# Designing a minibinder for a DUF2141 protein

The target is a DUF2141 domain-containing protein from Flavobacteriales, possibly a single domain of it. Its site spans strands and loops, mixing hydrophobic and charged side chains. All structures and binding outcomes here are computer predictions, not measurements.

Target: MLLIAPLFGSAQQTTFKLIGVQDYDGVIRVAVYSDEEGYKKEKTNMLYTFEKKELVFGFMKITLNLKPGKYAIAFLDDTNQDARMNYNLFGVPQEGYGFSRIVDYGFSKPDFKETLIEVKEGSNTFDIHFNYF

Starting binder, 85 residues: MERFLRSLSPEEGFKIFKEYEPEFREHAEEIAEERGLSLEYVDEVFETLEKSGEKYAARQVIRVLERNPERFPDVIEKVRRLLRR

Computed backbone of the complex, before any changes:
Amino acid sequence: MLLIAPLFGSAQQTTFKLIGVQDYDGVIRVAVYSDEEGYKKEKTNMLYTFEKKELVFGFMKITLNLKPGKYAIAFLDDTNQDARMNYNLFGVPQEGYGFSRIVDYGFSKPDFKETLIEVKEGSNTFDIHFNYF
Amino acid sequence: MERFLRSLSPEEGFKIFKEYEPEFREHAEEIAEERGLSLEYVDEVFETLEKSGEKYAARQVIRVLERNPERFPDVIEKVRRLLRR
């Protein structure tokens, strides 16, 4: 039996405009979460790394290919390239980070639902604001 | 080291950004040329920065000045006078 699925599930080019990236060294790490459990446990198979070759005045763009759906996406400015968000003794992040949808957030990680964006068929573009503490 | 730059408020930093935007843009265009990026990309950088609010624009001005003090001596002197330094 040939299974013919609608093309609606095909990966779509998704552009993220990163704003306020302050460190020119290191890489940007991106974690894409499709469900709340993975988001809370910081566990996902959708992990990506981007060089900062296009970083100009704290701005750069990255592109992912994502199937249509809802995602929580975390961005780490990984200056020392250890692939981890480093925290001080009080749980305050030591590196810059960004989350989908949310522009301004405090020291704690936003709730999954607050970060959700929807990737649709066609062109998708989202702004990501980095915060440093 | 230009640590006094971090005393700029978001409003003050944004004013510096706007007053010296041609000079900042020229620097960004030099970077873009070296990296094979278009002038349209630079336009997008500045349009996005301006729309992101005074806080983000000010933070980027401070960072650019900190990393390039010899490139922007006039801007740094303006900031020093603004902060009475």
């Amino acid at each position: 039996m040939l299974l013919i699925a609608p093309l609606f599930g095909s990966a779509q080019q998704t552009t993220f405009k990163l704003i306020g990236v302050q460190d020119y060294d290191g890489v940007i790490r991106v974690a894409v979460y499709s469900d709340e459990e993975g988001y809370k446990k910081e566990k996902t198979n959708m992990l990506y790394t981007f060089e900062k070759k296009e970083l100009v005045f704290g701005f750069m763009k990255i592109t992912l290919n994502l199937k249509p759906g809802k995602y929580a996406i975390a961005f780490l400015d990984d200056t020392n390239q250890d692939a981890r968000m480093n925290y001080n003794l009080f749980g305050v992040p030591q590196e810059g980070y960004g989350f989908s949808r949310i522009v301004d957030y405090g020291f704690s990680k936003p709730d999954f639902k607050e970060t959700l964006i929807e990737v649709k068929e066609g062109s998708n573009t989202f702004d990501i604001h980095f915060n440093y503490f | 080291m230009e640590r006094f730059l971090r005393s700029l408020s978001p409003e003050e930093g944004f004013k510096i950004f706007k007053e010296y935007e041609p000079e900042f843009r020229e620097h960004a265009e030099e970077i873009a040329e070296e990296r094979g990026l278009s002038l349209e990309y630079v336009d997008e950088v500045f349009e996005t920065l301006e729309k992101s609010g005074e806080k983000y624009a000010a933070r980027q001005v401070i960072r650019v000045l900190e990393r390039n003090p010899e490139r922007f001596p006039d801007v740094i002197e303006k900031v020093r006078r603004l902060l009475r330094r």

Every substitution is in the binder and is made on the parent, the best design so far.

## p.Arg35Leu and p.Tyr41Asn

Q: Do these substitutions cost any binding?

A: Yes, predicted binding falls sharply. Arg35 (helix 2) and Tyr41 (helix 3) normally hydrogen-bond to the target's Lys53–Leu55 backbone. Without them the pose changes: Leu35 meets target Lys17, Phe59 and Lys61, and Asn41 meets Ile19. The original pair may hold the binder in register.

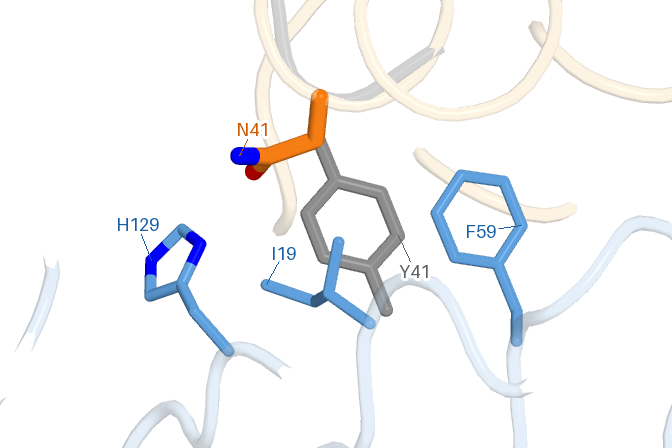
p.Tyr41Asn near target Ile19, Phe59 and His129, with the binders superimposed (old side chain gray, new orange, target residues blue). Here and below, any dashes link polar atoms that lie close in one sampled model; the text follows the consensus of the predictions, so the two can differ.

## p.Tyr41Val and p.Glu44Tyr

Q: How would you describe their impact?

A: Strongly negative, most likely, and no reliable pose emerges. In the parent's helix 3, Tyr41 covers target Val56, Phe59 and Lys61, while Glu44 forms salt bridges with Lys17 and Lys61. Losing either the ring or the charge could be responsible.

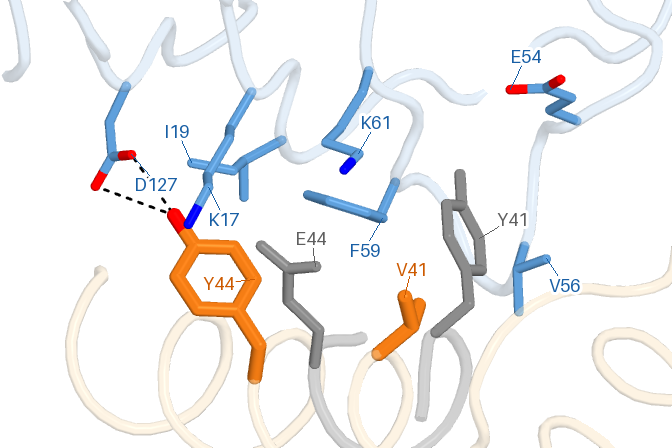
p.Tyr41Val and p.Glu44Tyr with target Lys17, Val56, Phe59 and Lys61.

## p.Arg59Tyr and p.Gln60Phe

Q: Where does this design stand against the parent?

A: Behind, in predicted binding. In helix 4, Tyr59 hydrogen-bonds to target Gln22, which arginine only grazes. Phe60 adds packing against target Gly20 but cannot keep glutamine's hydrogen bond to Gly58. Binder Arg63 also loses its salt bridge to Asp23, so the rings may unsettle their neighbours.

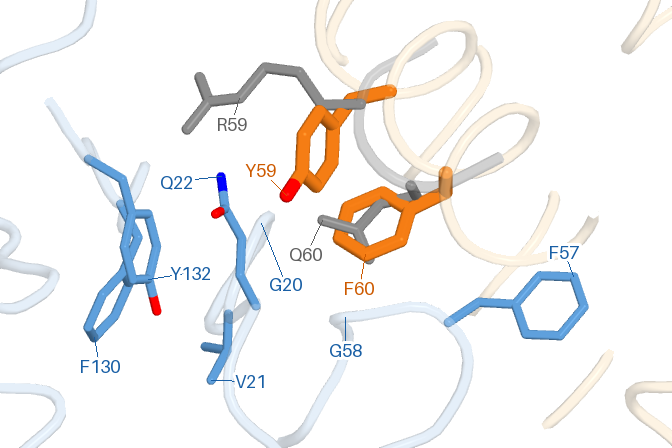
p.Arg59Tyr and p.Gln60Phe with target Gly20, Gln22, Phe57 and Gly58.

## p.Thr48Tyr and p.Gln60Leu

Q: Do these substitutions hurt binding?

A: No, predicted binding is essentially unchanged. Tyr48 (helix 3) keeps threonine's contact with target Ile19 and Phe59 and adds hydrogen bonds to Lys17 and Asp127. Leu60 retains target Phe57 but loses Gly58. Gains and losses may cancel, and the parent stays.

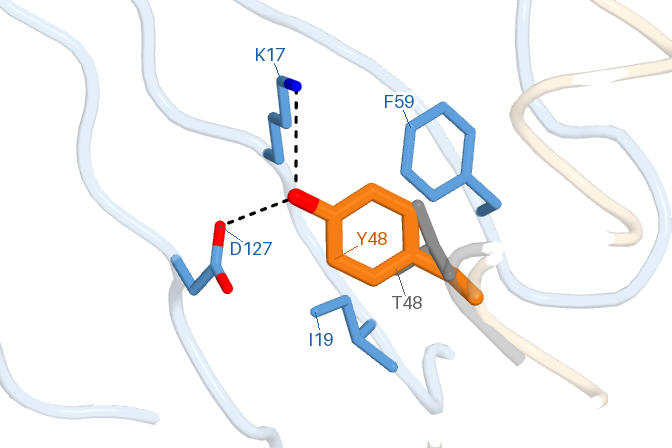
p.Thr48Tyr with target Lys17, Ile19, Phe59 and Asp127.

## p.Glu44Trp

Q: Does this leave binding better or worse?

A: Far worse, by prediction, with no dependable pose. A bulky, neutral ring cannot replace glutamate's salt bridges to target Lys17 and Lys61. Changing this position alone is enough to upset the modelled interface.

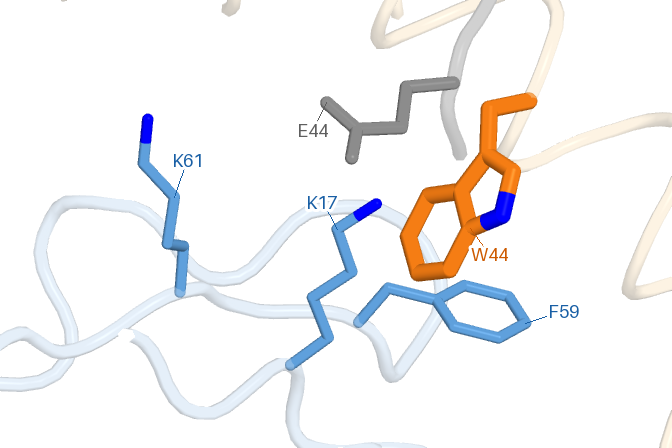
p.Glu44Trp with target Lys17, Phe59 and Lys61.

## p.Leu37Val and p.Ser52Lys

Q: Is there a cost in binding?

A: Yes, predicted binding drops. Loop residue 37 still packs against target Glu54. In helix 3, Lys52 forms a salt bridge with target Asp127, where serine only brushes Ile19 and His129. The contacts do not explain the decline.

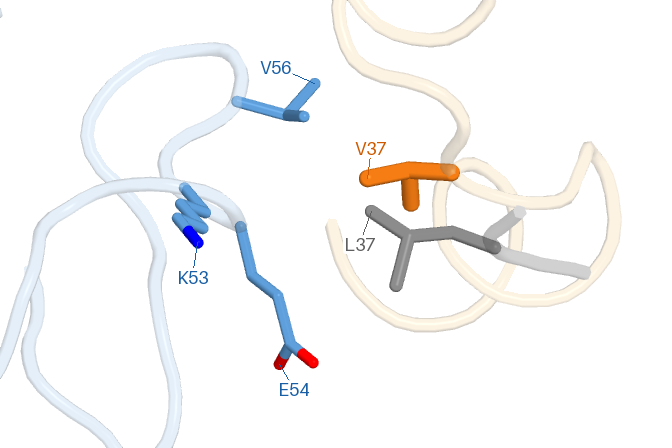
p.Leu37Val with target Lys53, Glu54 and Val56.

## p.Val45Ala

Q: What is the impact on binding?

A: Positive, most likely, and this design becomes the parent. In helix 3, valine touches target Val56 and Phe59, while alanine touches only Phe59. Elsewhere, binder Phe17 reaches Phe57 and Arg35 reaches Tyr24, though Gln60 loses its hydrogen bond. Alanine's small size and preference for helices may let the binder settle more comfortably.

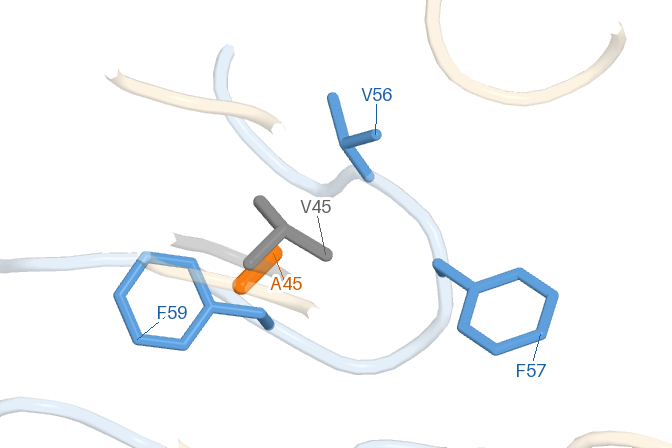
p.Val45Ala with target Val56, Phe57 and Phe59.

## p.Leu37Ile

Q: How does this design rank against the new parent?

A: Level, in predicted binding, so it is not kept. Isoleucine maintains leucine's packing against target Glu54 and adds Val56, while binder Arg35 loses a hydrogen bond to the Lys52 backbone. This loop position seems to accept either isomer.

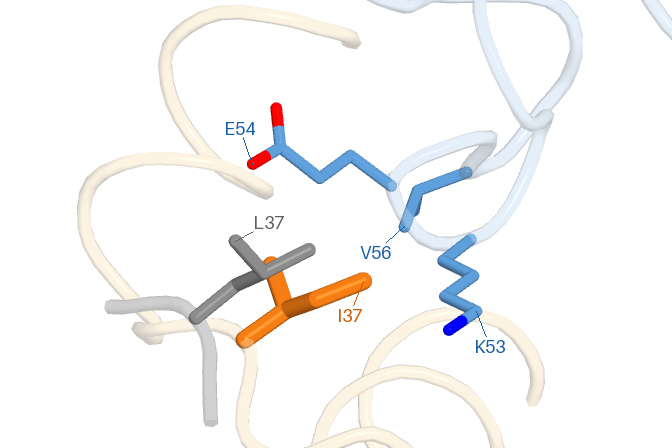
p.Leu37Ile with target Lys53, Glu54 and Val56.

## p.Leu37Trp and p.Arg59His

Q: Does this pair harm binding?

A: Yes, it is expected to. Trp37 spreads beyond target Glu54 to Lys53 and Val56, but nearby Arg35 loses hydrogen bonds to that loop. His59 rests against target Gln22, giving up arginine's hydrogen bond to the Phe130 backbone. The extra packing may not repay these polar losses.

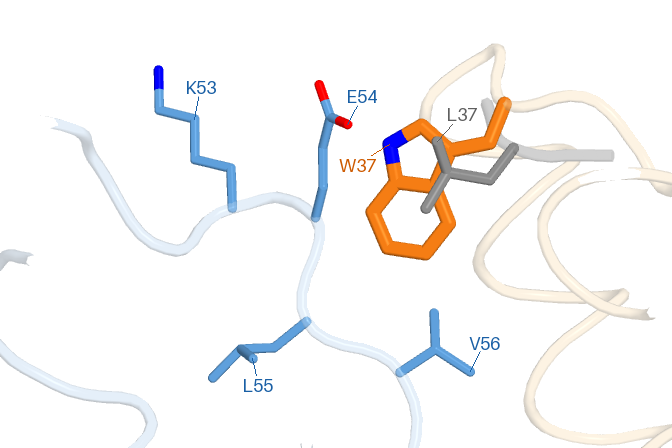
p.Leu37Trp with target Lys53, Glu54, Leu55 and Val56.

## p.Glu44Arg

Q: Is binding better or worse than the parent's?

A: Much worse, as modelled. Arg44 pairs with target Asp127 instead of Lys17 and Lys61, and binder Tyr41 loses contact with Lys61. The lysines probably repel arginine; together with the tryptophan result, this suggests they need an acidic partner.

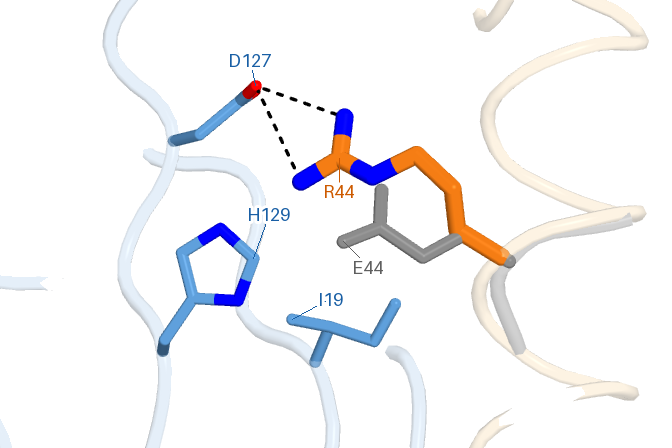
p.Glu44Arg near target Ile19, Asp127 and His129, with the binders superimposed.

## p.Arg35Asn and p.Gln60Phe

Q: Do these changes cost binding?

A: Yes, the predicted loss is large. The shorter Asn35 hydrogen-bonds to the backbone of target Lys53, but loses arginine's hold on Tyr24, Lys52 and Leu55. Phe60 extends from target Phe57 to Gly20 and Gly58. Both designs with Phe60 fall behind, though neither isolates its effect.

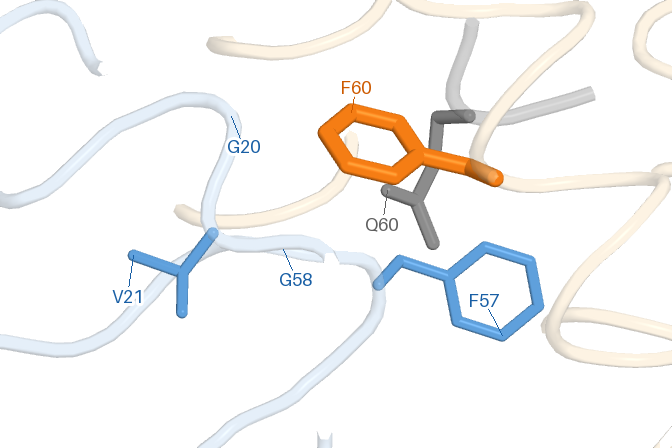
p.Gln60Phe with target Gly20, Val21, Phe57 and Gly58.

## p.Phe17Tyr

Q: How would you describe the effect?

A: Negligible, most likely, and the parent stays. Either ring at this helix 2 position packs against target Phe57, and the added hydroxyl finds no partner on the target.

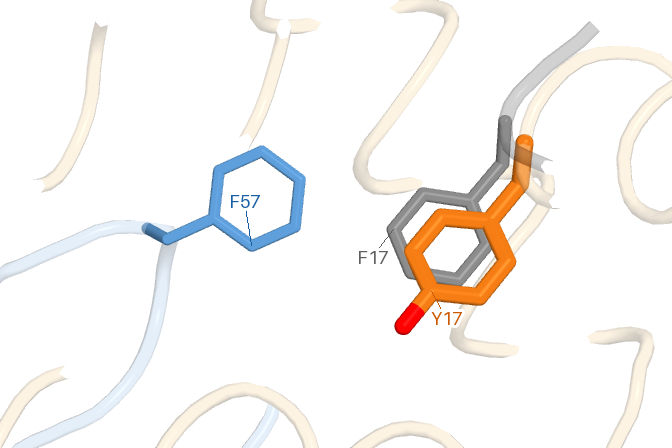
p.Phe17Tyr with target Phe57.

## p.Tyr41Leu and p.Ala45Met

Q: Where does this design stand?

A: Behind the parent, by prediction. Leu41 keeps only target Phe59, losing tyrosine's hydrogen bond to the Glu54 backbone and its packing against Val56 and Lys61. Met45 reaches past target Phe59 to Phe57, but binder Phe17 and Leu49 leave that ring. Lost anchoring, crowding or both could be responsible.

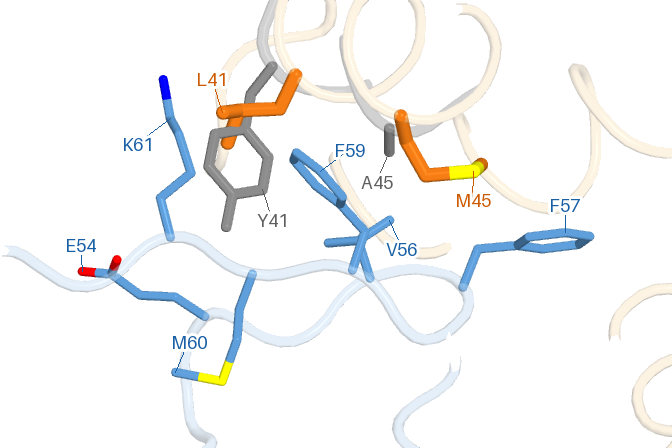
p.Tyr41Leu and p.Ala45Met with target Glu54, Val56, Phe57, Phe59 and Lys61.

## p.Ile31Val and p.Gln60Ile

Q: Do these substitutions hurt binding?

A: No, they are predicted to help, and both carry forward. Residue 31 (helix 2) goes from slight target contact to none that lasts. The parent's Gln60 touches only target Phe57, whereas Ile60 also fits against Gly20, Gln22 and Gly58. A compact hydrophobic side chain plausibly suits the surface these glycines leave open, although Val31 may contribute.

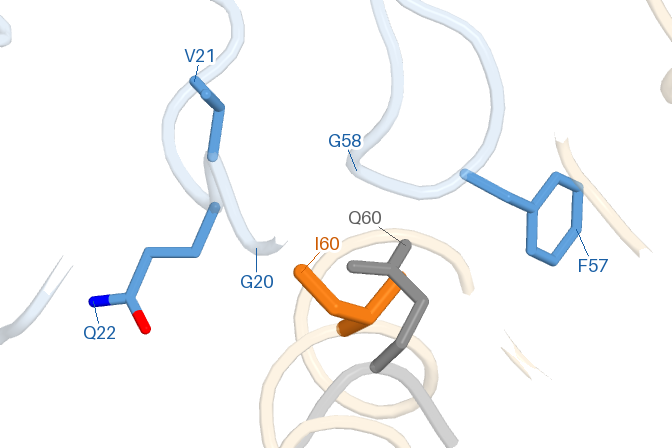
p.Gln60Ile with target Gly20, Gln22, Phe57 and Gly58.

## p.Ile60Asp

Q: Does binding come out better or worse?

A: Far worse, in the prediction. Aspartate keeps target Phe57 but loses Gly20, Gln22 and Gly58, and binder Arg59 loses its hydrogen bond to Gln22. A short, charged side chain probably fills this space poorly and is costly to shield from water.

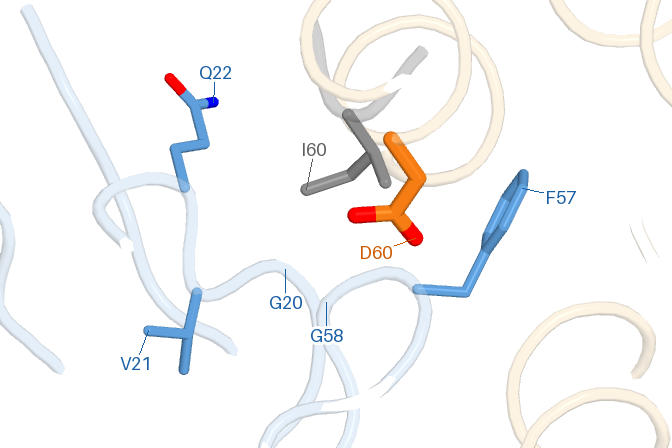
p.Ile60Asp with target Gly20, Gln22, Phe57 and Gly58.

## p.Lys55Glu

Q: Does this substitution cost binding?

A: Yes, predicted binding falls steeply. From a binder loop, Lys55 forms a salt bridge with target Asp104 and a hydrogen bond to the Val103 backbone. Glutamate makes no lasting contact, probably because Asp104 repels it.

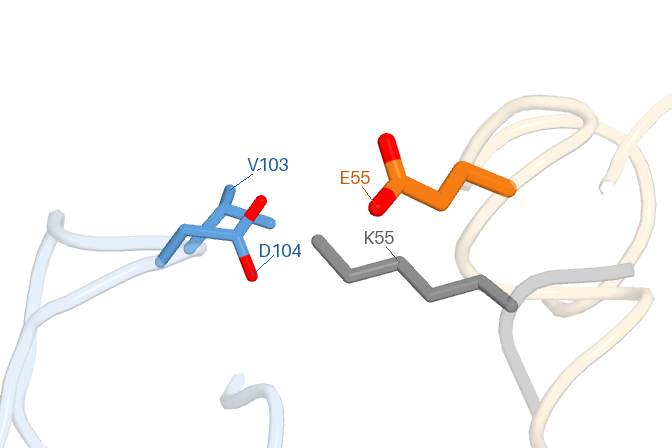
p.Lys55Glu with target Val103 and Asp104.

## What the target wants

The best design carries p.Ile31Val, p.Val45Ala and p.Gln60Ile. It is predicted to bind better than the starting binder, with a confidently modelled interface.

Final binder: MERFLRSLSPEEGFKIFKEYEPEFREHAEEVAEERGLSLEYVDEAFETLEKSGEKYAARIVIRVLERNPERFPDVIEKVRRLLRR

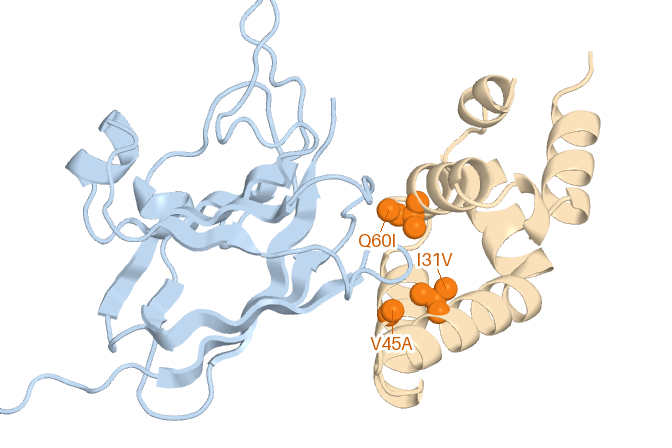
The final complex, with the target pale blue, the binder pale orange and side chains that differ from the start as orange spheres.

The predictions favor a hydrophobic centre around target Phe57, supplied by binder Phe24, Ala28, Phe46, Leu49, Ile60 and Val64. They prefer small alanine at binder position 45, against target Phe59, and compact isoleucine at 60, against the glycines.

Around that centre, they favor matched charges: acidic Glu44 for target Lys17 and Lys61, and basic Lys55 for Asp104. Binder Tyr41 and Arg35, which hydrogen-bond to the target backbone, also look worth keeping, though each is only replaced alongside another substitution. Binder position 17 accepts phenylalanine or tyrosine, and 37 accepts leucine or isoleucine.

The predictions argue against reversing the charge at 44 or 55, placing an aromatic ring at 44 or aspartate at 60, and assuming that extra contacts always mean a better design.